The target was a glycosyltransferase family A protein from Microcystis aeruginosa, possibly a single domain of it: MLASFNQPILSIVSPTIGNFSGYWLQQLLSVQGNVEFILVYPPGTTAAFIADPRVKILYSLYKGETPQRAFGLMNATGQYILALDDDDFVHPDVVSHIPHPQLSHKLSPSRDLSKNT

The starting binder was a nanobody (VHH): QVQLQESGGGLVQPGGSLRLSCAASGLTISNYPMSWYRQAPGKERELVATTSNNGDNSQYADSVKGRFTISRDNAKNTVSLQMNSLKPEDTAVYYCNLRFYRGNRLYDYWGQGTQVTVSS

Here is the predicted structure of the unmutated complex.
Amino acid sequence: MLASFNQPILSIVSPTIGNFSGYWLQQLLSVQGNVEFILVYPPGTTAAFIADPRVKILYSLYKGETPQRAFGLMNATGQYILALDDDDFVHPDVVSHIPHPQLSHKLSPSRDLSKNT
Amino acid sequence: QVQLQESGGGLVQPGGSLRLSCAASGLTISNYPMSWYRQAPGKERELVATTSNNGDNSQYADSVKGRFTISRDNAKNTVSLQMNSLKPEDTAVYYCNLRFYRGNRLYDYWGQGTQVTVSS
């Protein structure tokens, strides 16, 4: 599989406790391109299985959105990183608009696209 | 329909061992992570252990690390929990759990539970 050999263009990092809607997940997975979706759970929780090979489930060492986000950012491998709360949305075509993506619904004050260096 | 059935619970003295088993029907578990939960009287249900679809990665509650081992036998469509060095605090109903998304819908399956009682 040629797609398995290279770095993702974008890592989307989402701290969560698993209470997101199925609608949020469906919209997240509609993002096109070479993307990894990093869902970061706190210790003591269990992720539901998601049948999309771009999804990575991580468990942070400590509870809380900040340590969860930090753990996801440290493990992101994409050229660019987007922090996305588990109730925010991104346009399915976001990769084609890098470095100036358009967010399709609402913005979190703490969310930024950044180049992974 | 998907059904999960736990077995292997019982009464055991402190320091003893039990092995729980969860048999699945209506679904082949080889593609799914599987979990064990427990619920003591008057307490919320808590995660005990979870294992990945191929068994390569397992996670445990701090209270059971080093004493409990989750394992799976995909050929028998079962997941097991080996419980060693049991303590009175481990007394609970133990449940196996399987959950996954299909489309935008969460499917969340639970067994009926098996009682574990650790008492002298």

The site centred on a target loop running from G44 to I50, together with the loop residue F20, a helical stretch around G22 and L25, and the strand residue Y59. In the starting design, binder Y32, P33 and F100 packed on target F49, while binder R99 and Y101 hydrogen-bonded to it, backbone to backbone. From the framework, Y37 hydrogen-bonded to target T46 and L47 lay against target G44. Residues are numbered sequentially along each chain, not by an antibody scheme. All structures and binding changes described here were predicted by computation, and none was observed experimentally.

The first variant combined P33A in CDR1 with R99Y in CDR3, and computed binding fell sharply. P33 had rested on target F49, and R99 had lain against target A48 beside its backbone bond. The variant had no reliable pose. Losing the rigid proline or putting a bulky ring in place of a flexible arginine could each have been responsible.

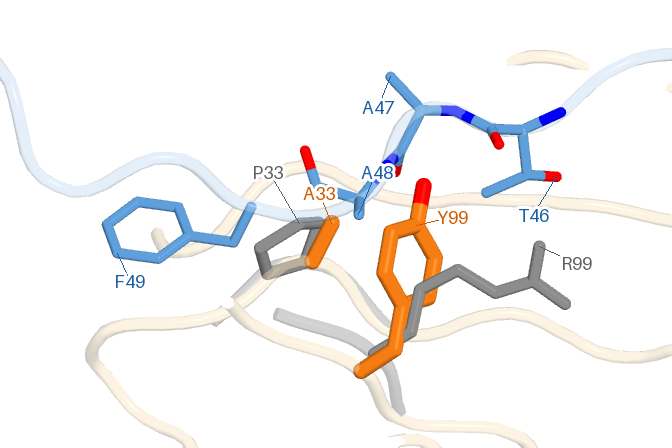
P33A and R99Y laid onto the earlier pose near target T46 to F49, with old side chains gray, new ones orange and target residues blue. Each close-up shows one of several predicted models, with close polar atoms joined by dashes; a bond that most other predictions lack is treated as absent in the text.

With S35G in CDR1, computed binding went down. The serine had only grazed target T46, and the glycine variant could not be placed with confidence. So light a contact hardly explains the loss, though glycine may have loosened the local backbone.

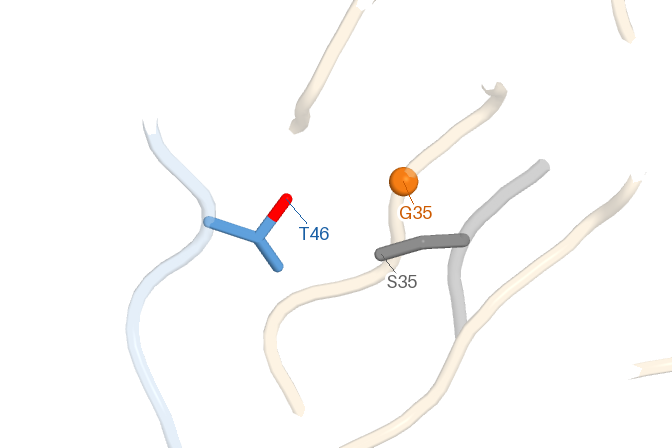
S35G beside target T46.

S35D, at the same position, lowered computed binding steeply. No dependable pose emerged. Aspartate brought a negative charge close to target T46, and a charge is costly to shield from water without a partner, which may have been the difficulty.

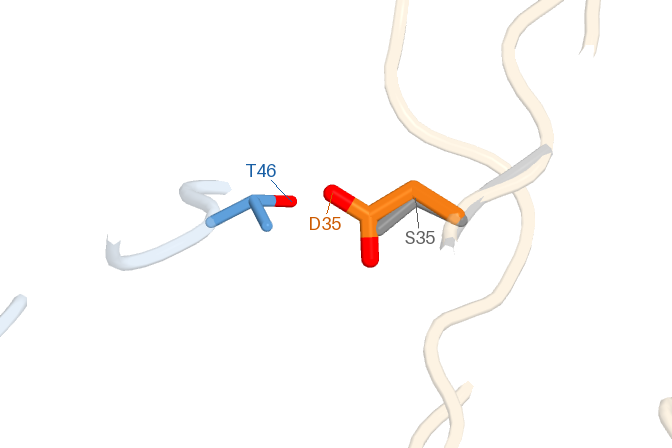
S35D laid onto the earlier pose, next to target T46.

Y101F in CDR3 raised computed binding, and this variant became the working design. The tyrosine had packed on target F20, G22, L25 and A48. Phenylalanine kept the packing on F20, L25 and A48 and the backbone bond to F49, while the G22 contact dropped out here but reappeared in later models. The tyrosine hydroxyl had made no hydrogen bond to the target, so removing it probably spared a polar group an unrewarded place in a greasy patch.

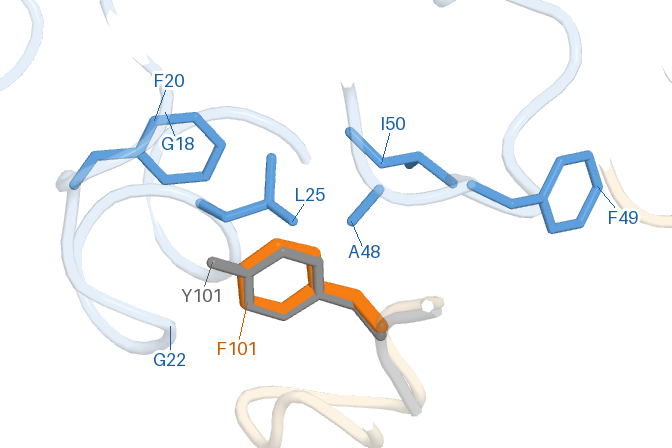
Y101F among target F20, G22, L25, A48 and F49.

When S35D was made again, now alongside F101, computed binding once more dropped a long way. The serine's faint contact with target T46 gave way to an uncertain pose, so the new ring at 101 had not made aspartate acceptable.

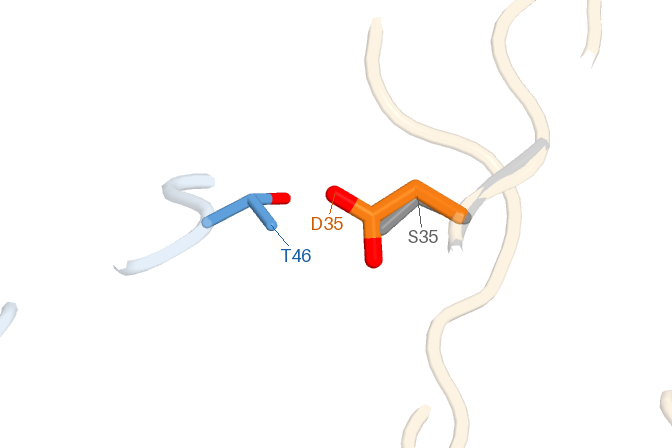
S35D and target T46, with the variant laid onto the earlier pose.

The next variant paired T50Y in CDR2 with F101V, and computed binding went far down. T50 had just brushed target T46, whereas F101 had spanned target F20, L25 and A48. No trustworthy pose was found. Valine may have been too short for that patch, or tyrosine too bulky beside T46, and the pair could not be separated.

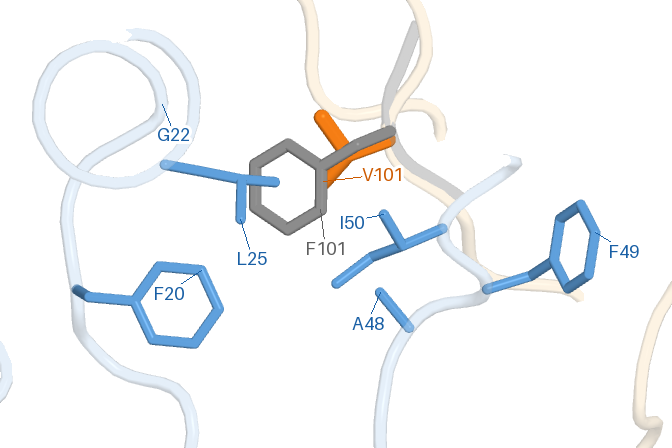
F101V laid onto the earlier pose, near target F20, L25 and A48.

F100Y and L106Y, both in CDR3, together caused a large fall in computed binding. Y100 still packed on target F49, and Y106 pressed on target A48, which the leucine had scarcely reached. The contacts did not explain the result, but they showed that closer packing need not mean better predicted binding.

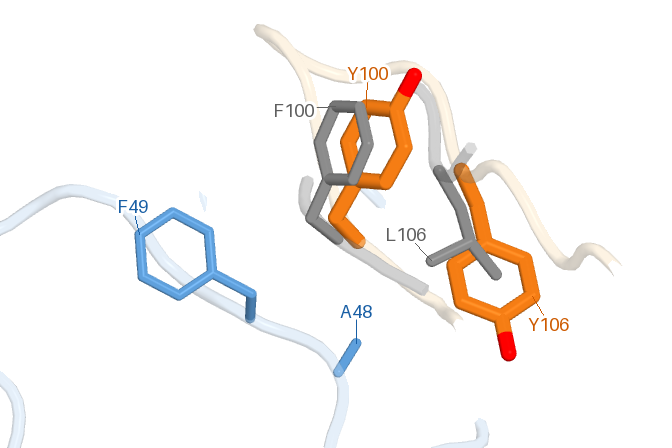
F100Y and L106Y with target A48 and F49.

Computed binding went up with N104H in CDR3, which joined F101 in the working design. The asparagine had packed on target G22. Histidine kept that contact and also reached target Y23, both packing against it and hydrogen-bonding to it. An imidazole offers a flat face and polar nitrogens in one side chain, a combination that plausibly suited this part of the helix.

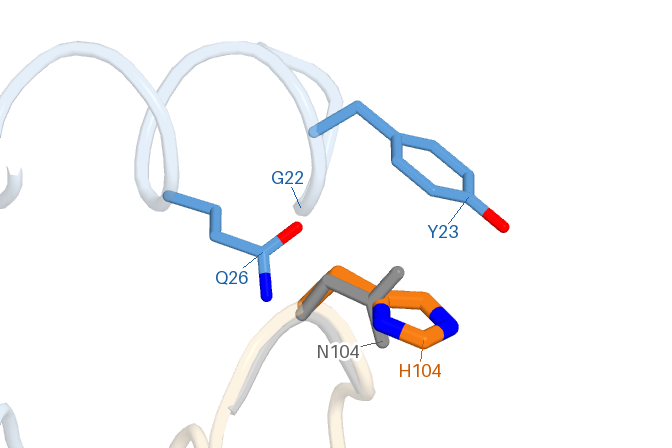
N104H beside target G22, Y23 and Q26.

F101I, made alone, sent computed binding sharply down. The phenylalanine had covered target F20, G22, L25 and A48, and with isoleucine the pose became unreliable. Since isoleucine is also hydrophobic, the position appeared to need the reach and flat shape of a ring. Branching close to the backbone may also have disturbed the bond to target F49.

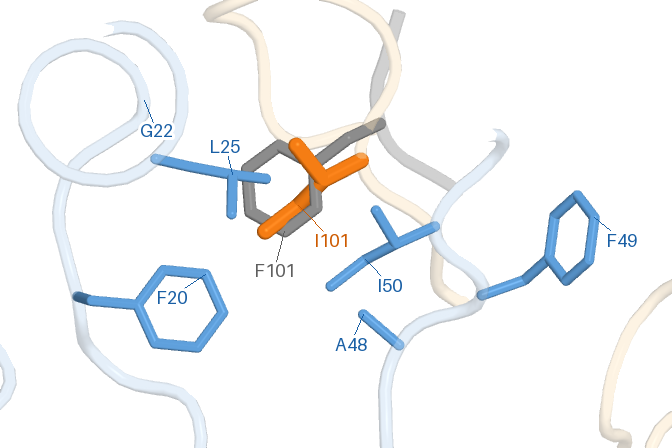
F101I amid target F20, G22, L25, A48 and F49.

G103P in CDR3 also cut computed binding heavily. The glycine had made no lasting contact with the target, and the proline variant had no convincing pose. The cause was probably within the binder: glycine allows backbone angles that proline forbids, and this turn lay between the contacting residues F101 and H104.

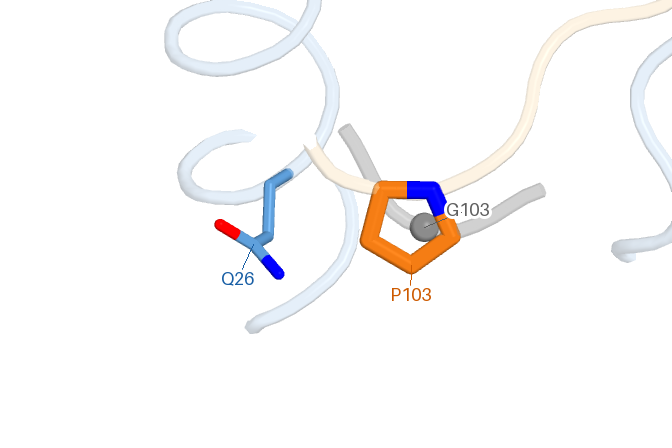
G103P laid onto the earlier pose, with target Q26.

N31I in CDR1 and T50Q in CDR2 were made together, and computed binding rose. Both were kept in the working design. N31 had hardly met target F49, whereas isoleucine packed on it. T50, by then resting against target T46, gave way to a glutamine that hydrogen-bonded to target T46, Y59 and the backbone of T45. Each change made chemical sense, with a hydrocarbon meeting an aromatic ring and a longer amide reaching polar groups, but neither was tested alone.

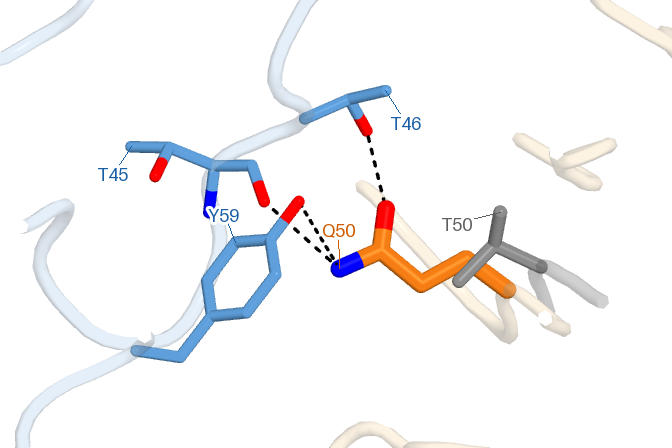
T50Q with target T45, T46 and Y59.

Combining I31V with F101I brought computed binding steeply down. Valine shortened a side chain that had packed on target F49, isoleucine removed the ring from the patch around target F20 and L25, and the pose was left in doubt. F101I had already caused a large predicted loss alone, so little could be learned about valine at 31.

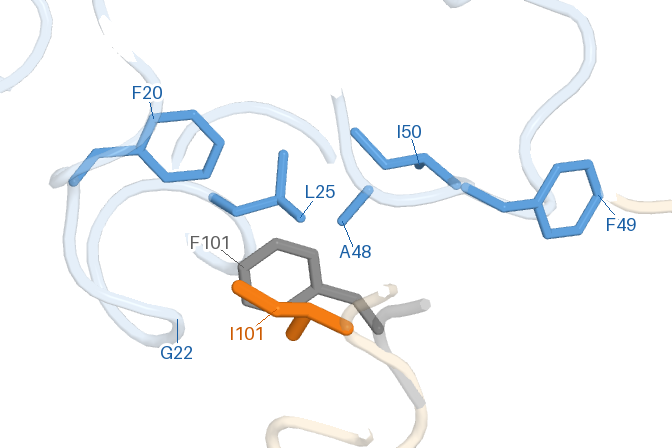
F101I near target F20, L25 and A48, with the variant laid onto the earlier pose.

L106V produced a large drop in computed binding. The leucine had been only marginally in contact with target A48, yet the valine variant could not be positioned reliably. Because the earlier variant carrying tyrosine here had also fared badly, leucine may have had the right shape to support CDR3, although the contacts did not establish this.

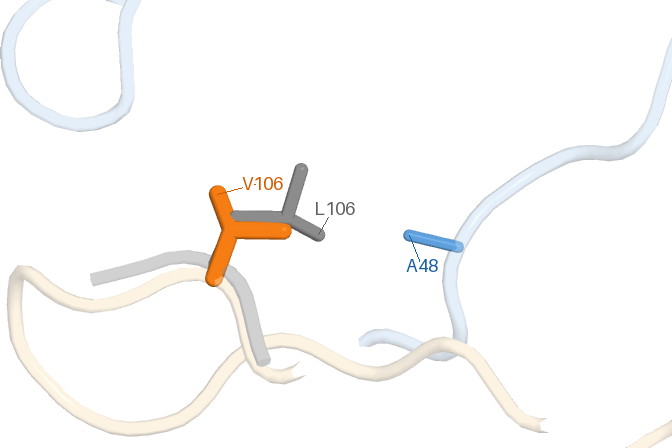
L106V laid onto the earlier pose, beside target A48.

With I31S and F100L, computed binding fell far below that of the working design. Serine barely reached target F49, where isoleucine had packed, while L100 stayed against it. Binder R99 gained a hydrogen bond to the backbone of target T46 and lost its packing on A47. Both changes reduced the nonpolar surface offered to F49, a likely reason for the loss, though their shares were unknown.

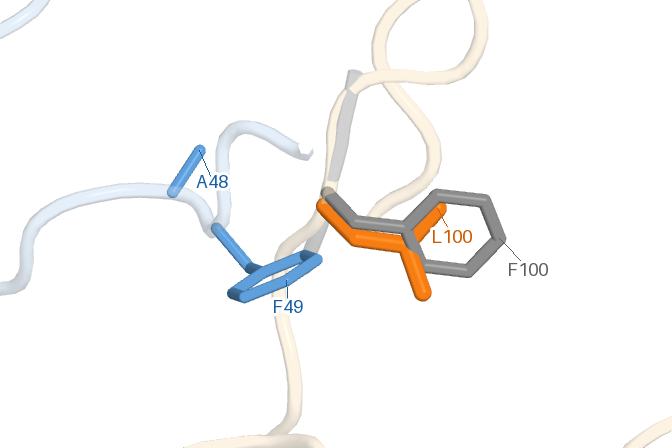
F100L with target A48 and F49.

R99S alone lowered computed binding greatly. In the working design, the arginine lay along target T46, A47 and A48, and its backbone bonded to F49. Serine could in principle make the same backbone bond, but no confident placement resulted. Taken with the earlier variant carrying tyrosine, this suggested that a long, flexible side chain was needed to follow the target loop.

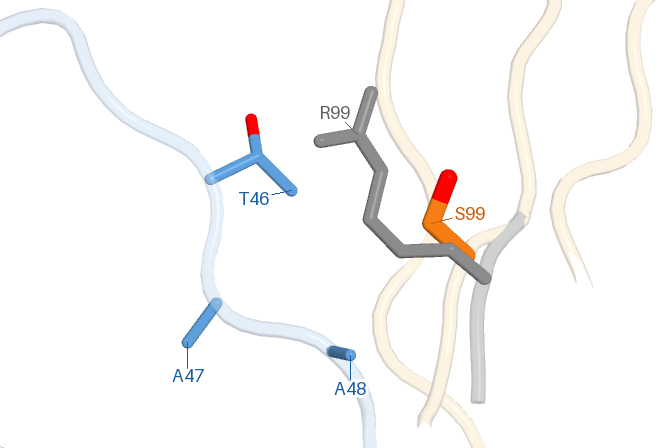
R99S laid onto the earlier pose, along target T46, A47 and A48.

F100W and F101K changed neighbouring rings at once, and computed binding went down by a wide margin. F100 had packed on target F49, and F101 on the patch around target F20 and L25. The resulting pose was not dependable. Lysine put a charge where a nonpolar ring had been, and tryptophan may have crowded F49, so either could have contributed.

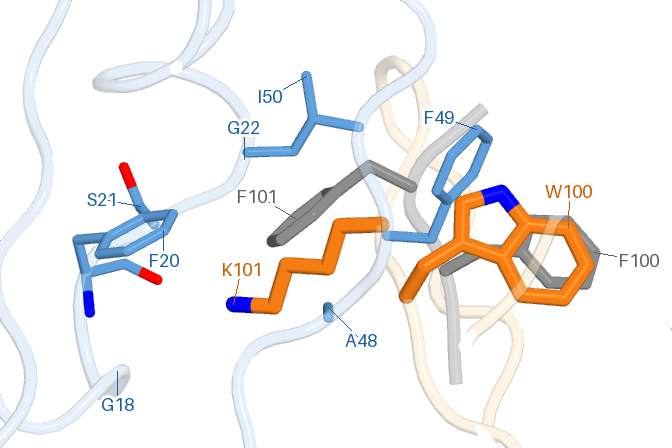
F100W and F101K laid onto the earlier pose, near target F20, G22, A48 and F49.

Y32W in CDR1 led to a steep decline in computed binding. The tyrosine had packed on target F49, and the tryptophan variant found no settled pose. Aromatic character alone was evidently insufficient, perhaps because the larger double ring could not fit among the other side chains gathered around F49.

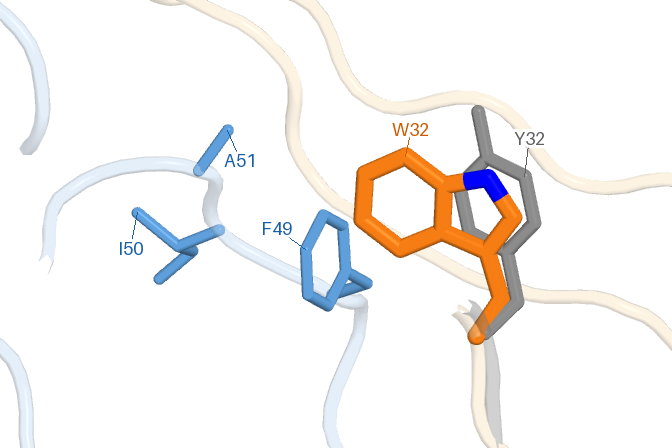
Y32W laid onto the earlier pose, beside target F49, I50 and A51.

S35T added a single methyl group, and computed binding went down. Like serine, threonine only skimmed target T46, but its neighbours shifted. Binder L47 moved its packing from target T45 to T46, and binder Q50 lost its hydrogen bonds to T46 and the T45 backbone. With glycine and aspartate also disfavoured, position 35 seemed to need serine's small, neutral side chain to keep its surroundings in order.

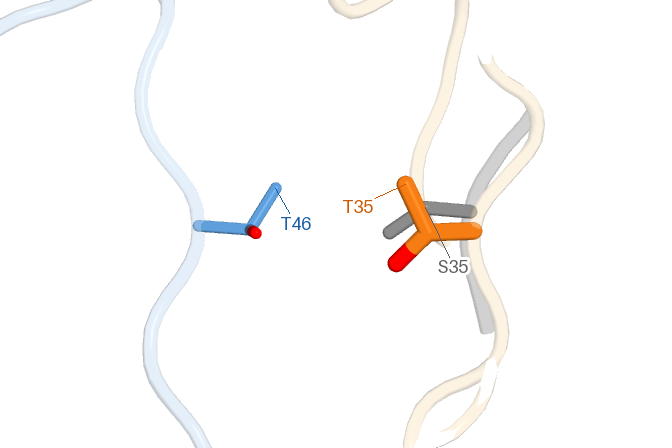
S35T next to target T46.

The best design carried N31I, T50Q, Y101F and N104H. Its computed binding was far above that of the starting design, and its interface was predicted with confidence: QVQLQESGGGLVQPGGSLRLSCAASGLTISIYPMSWYRQAPGKERELVAQTSNNGDNSQYADSVKGRFTISRDNAKNTVSLQMNSLKPEDTAVYYCNLRFFRGHRLYDYWGQGTQVTVSS

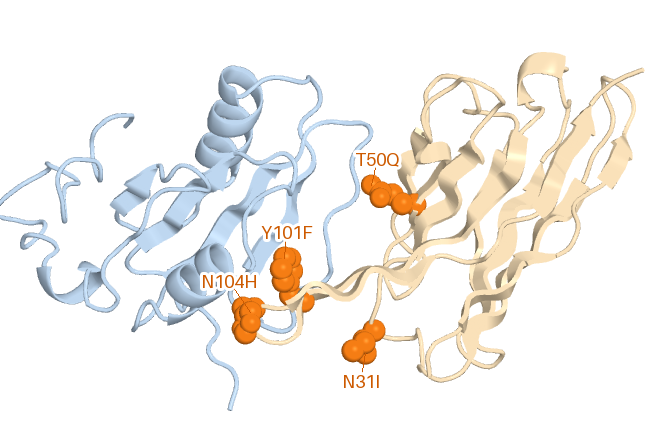
The whole final complex, with the target pale blue, the binder pale orange and the side chains that differ from the start as orange spheres.

The predictions favoured a binder that enclosed target F49 with the nonpolar surfaces of I31, Y32, P33 and F100, and held its backbone through R99 and F101. Position 99 suited a long, flexible side chain lying along target T46 to A48. Position 101 did best with a plain aromatic ring against target F20, G22, L25 and A48. Polar groups belonged where they found partners: binder H104 at target Y23, binder Y37 at target T46, and binder Q50 among target T45, T46 and Y59. The benefit of Q50 was seen only together with I31.

The predictions argued against a branched aliphatic residue at 101, a short one at 99 and tryptophan at 32, and no variant that replaced F100 did well, though each carried a second change. They also favoured leaving S35, G103 and L106 alone. These binder residues made little or no contact with the target, yet every variant that altered one of them lowered computed binding.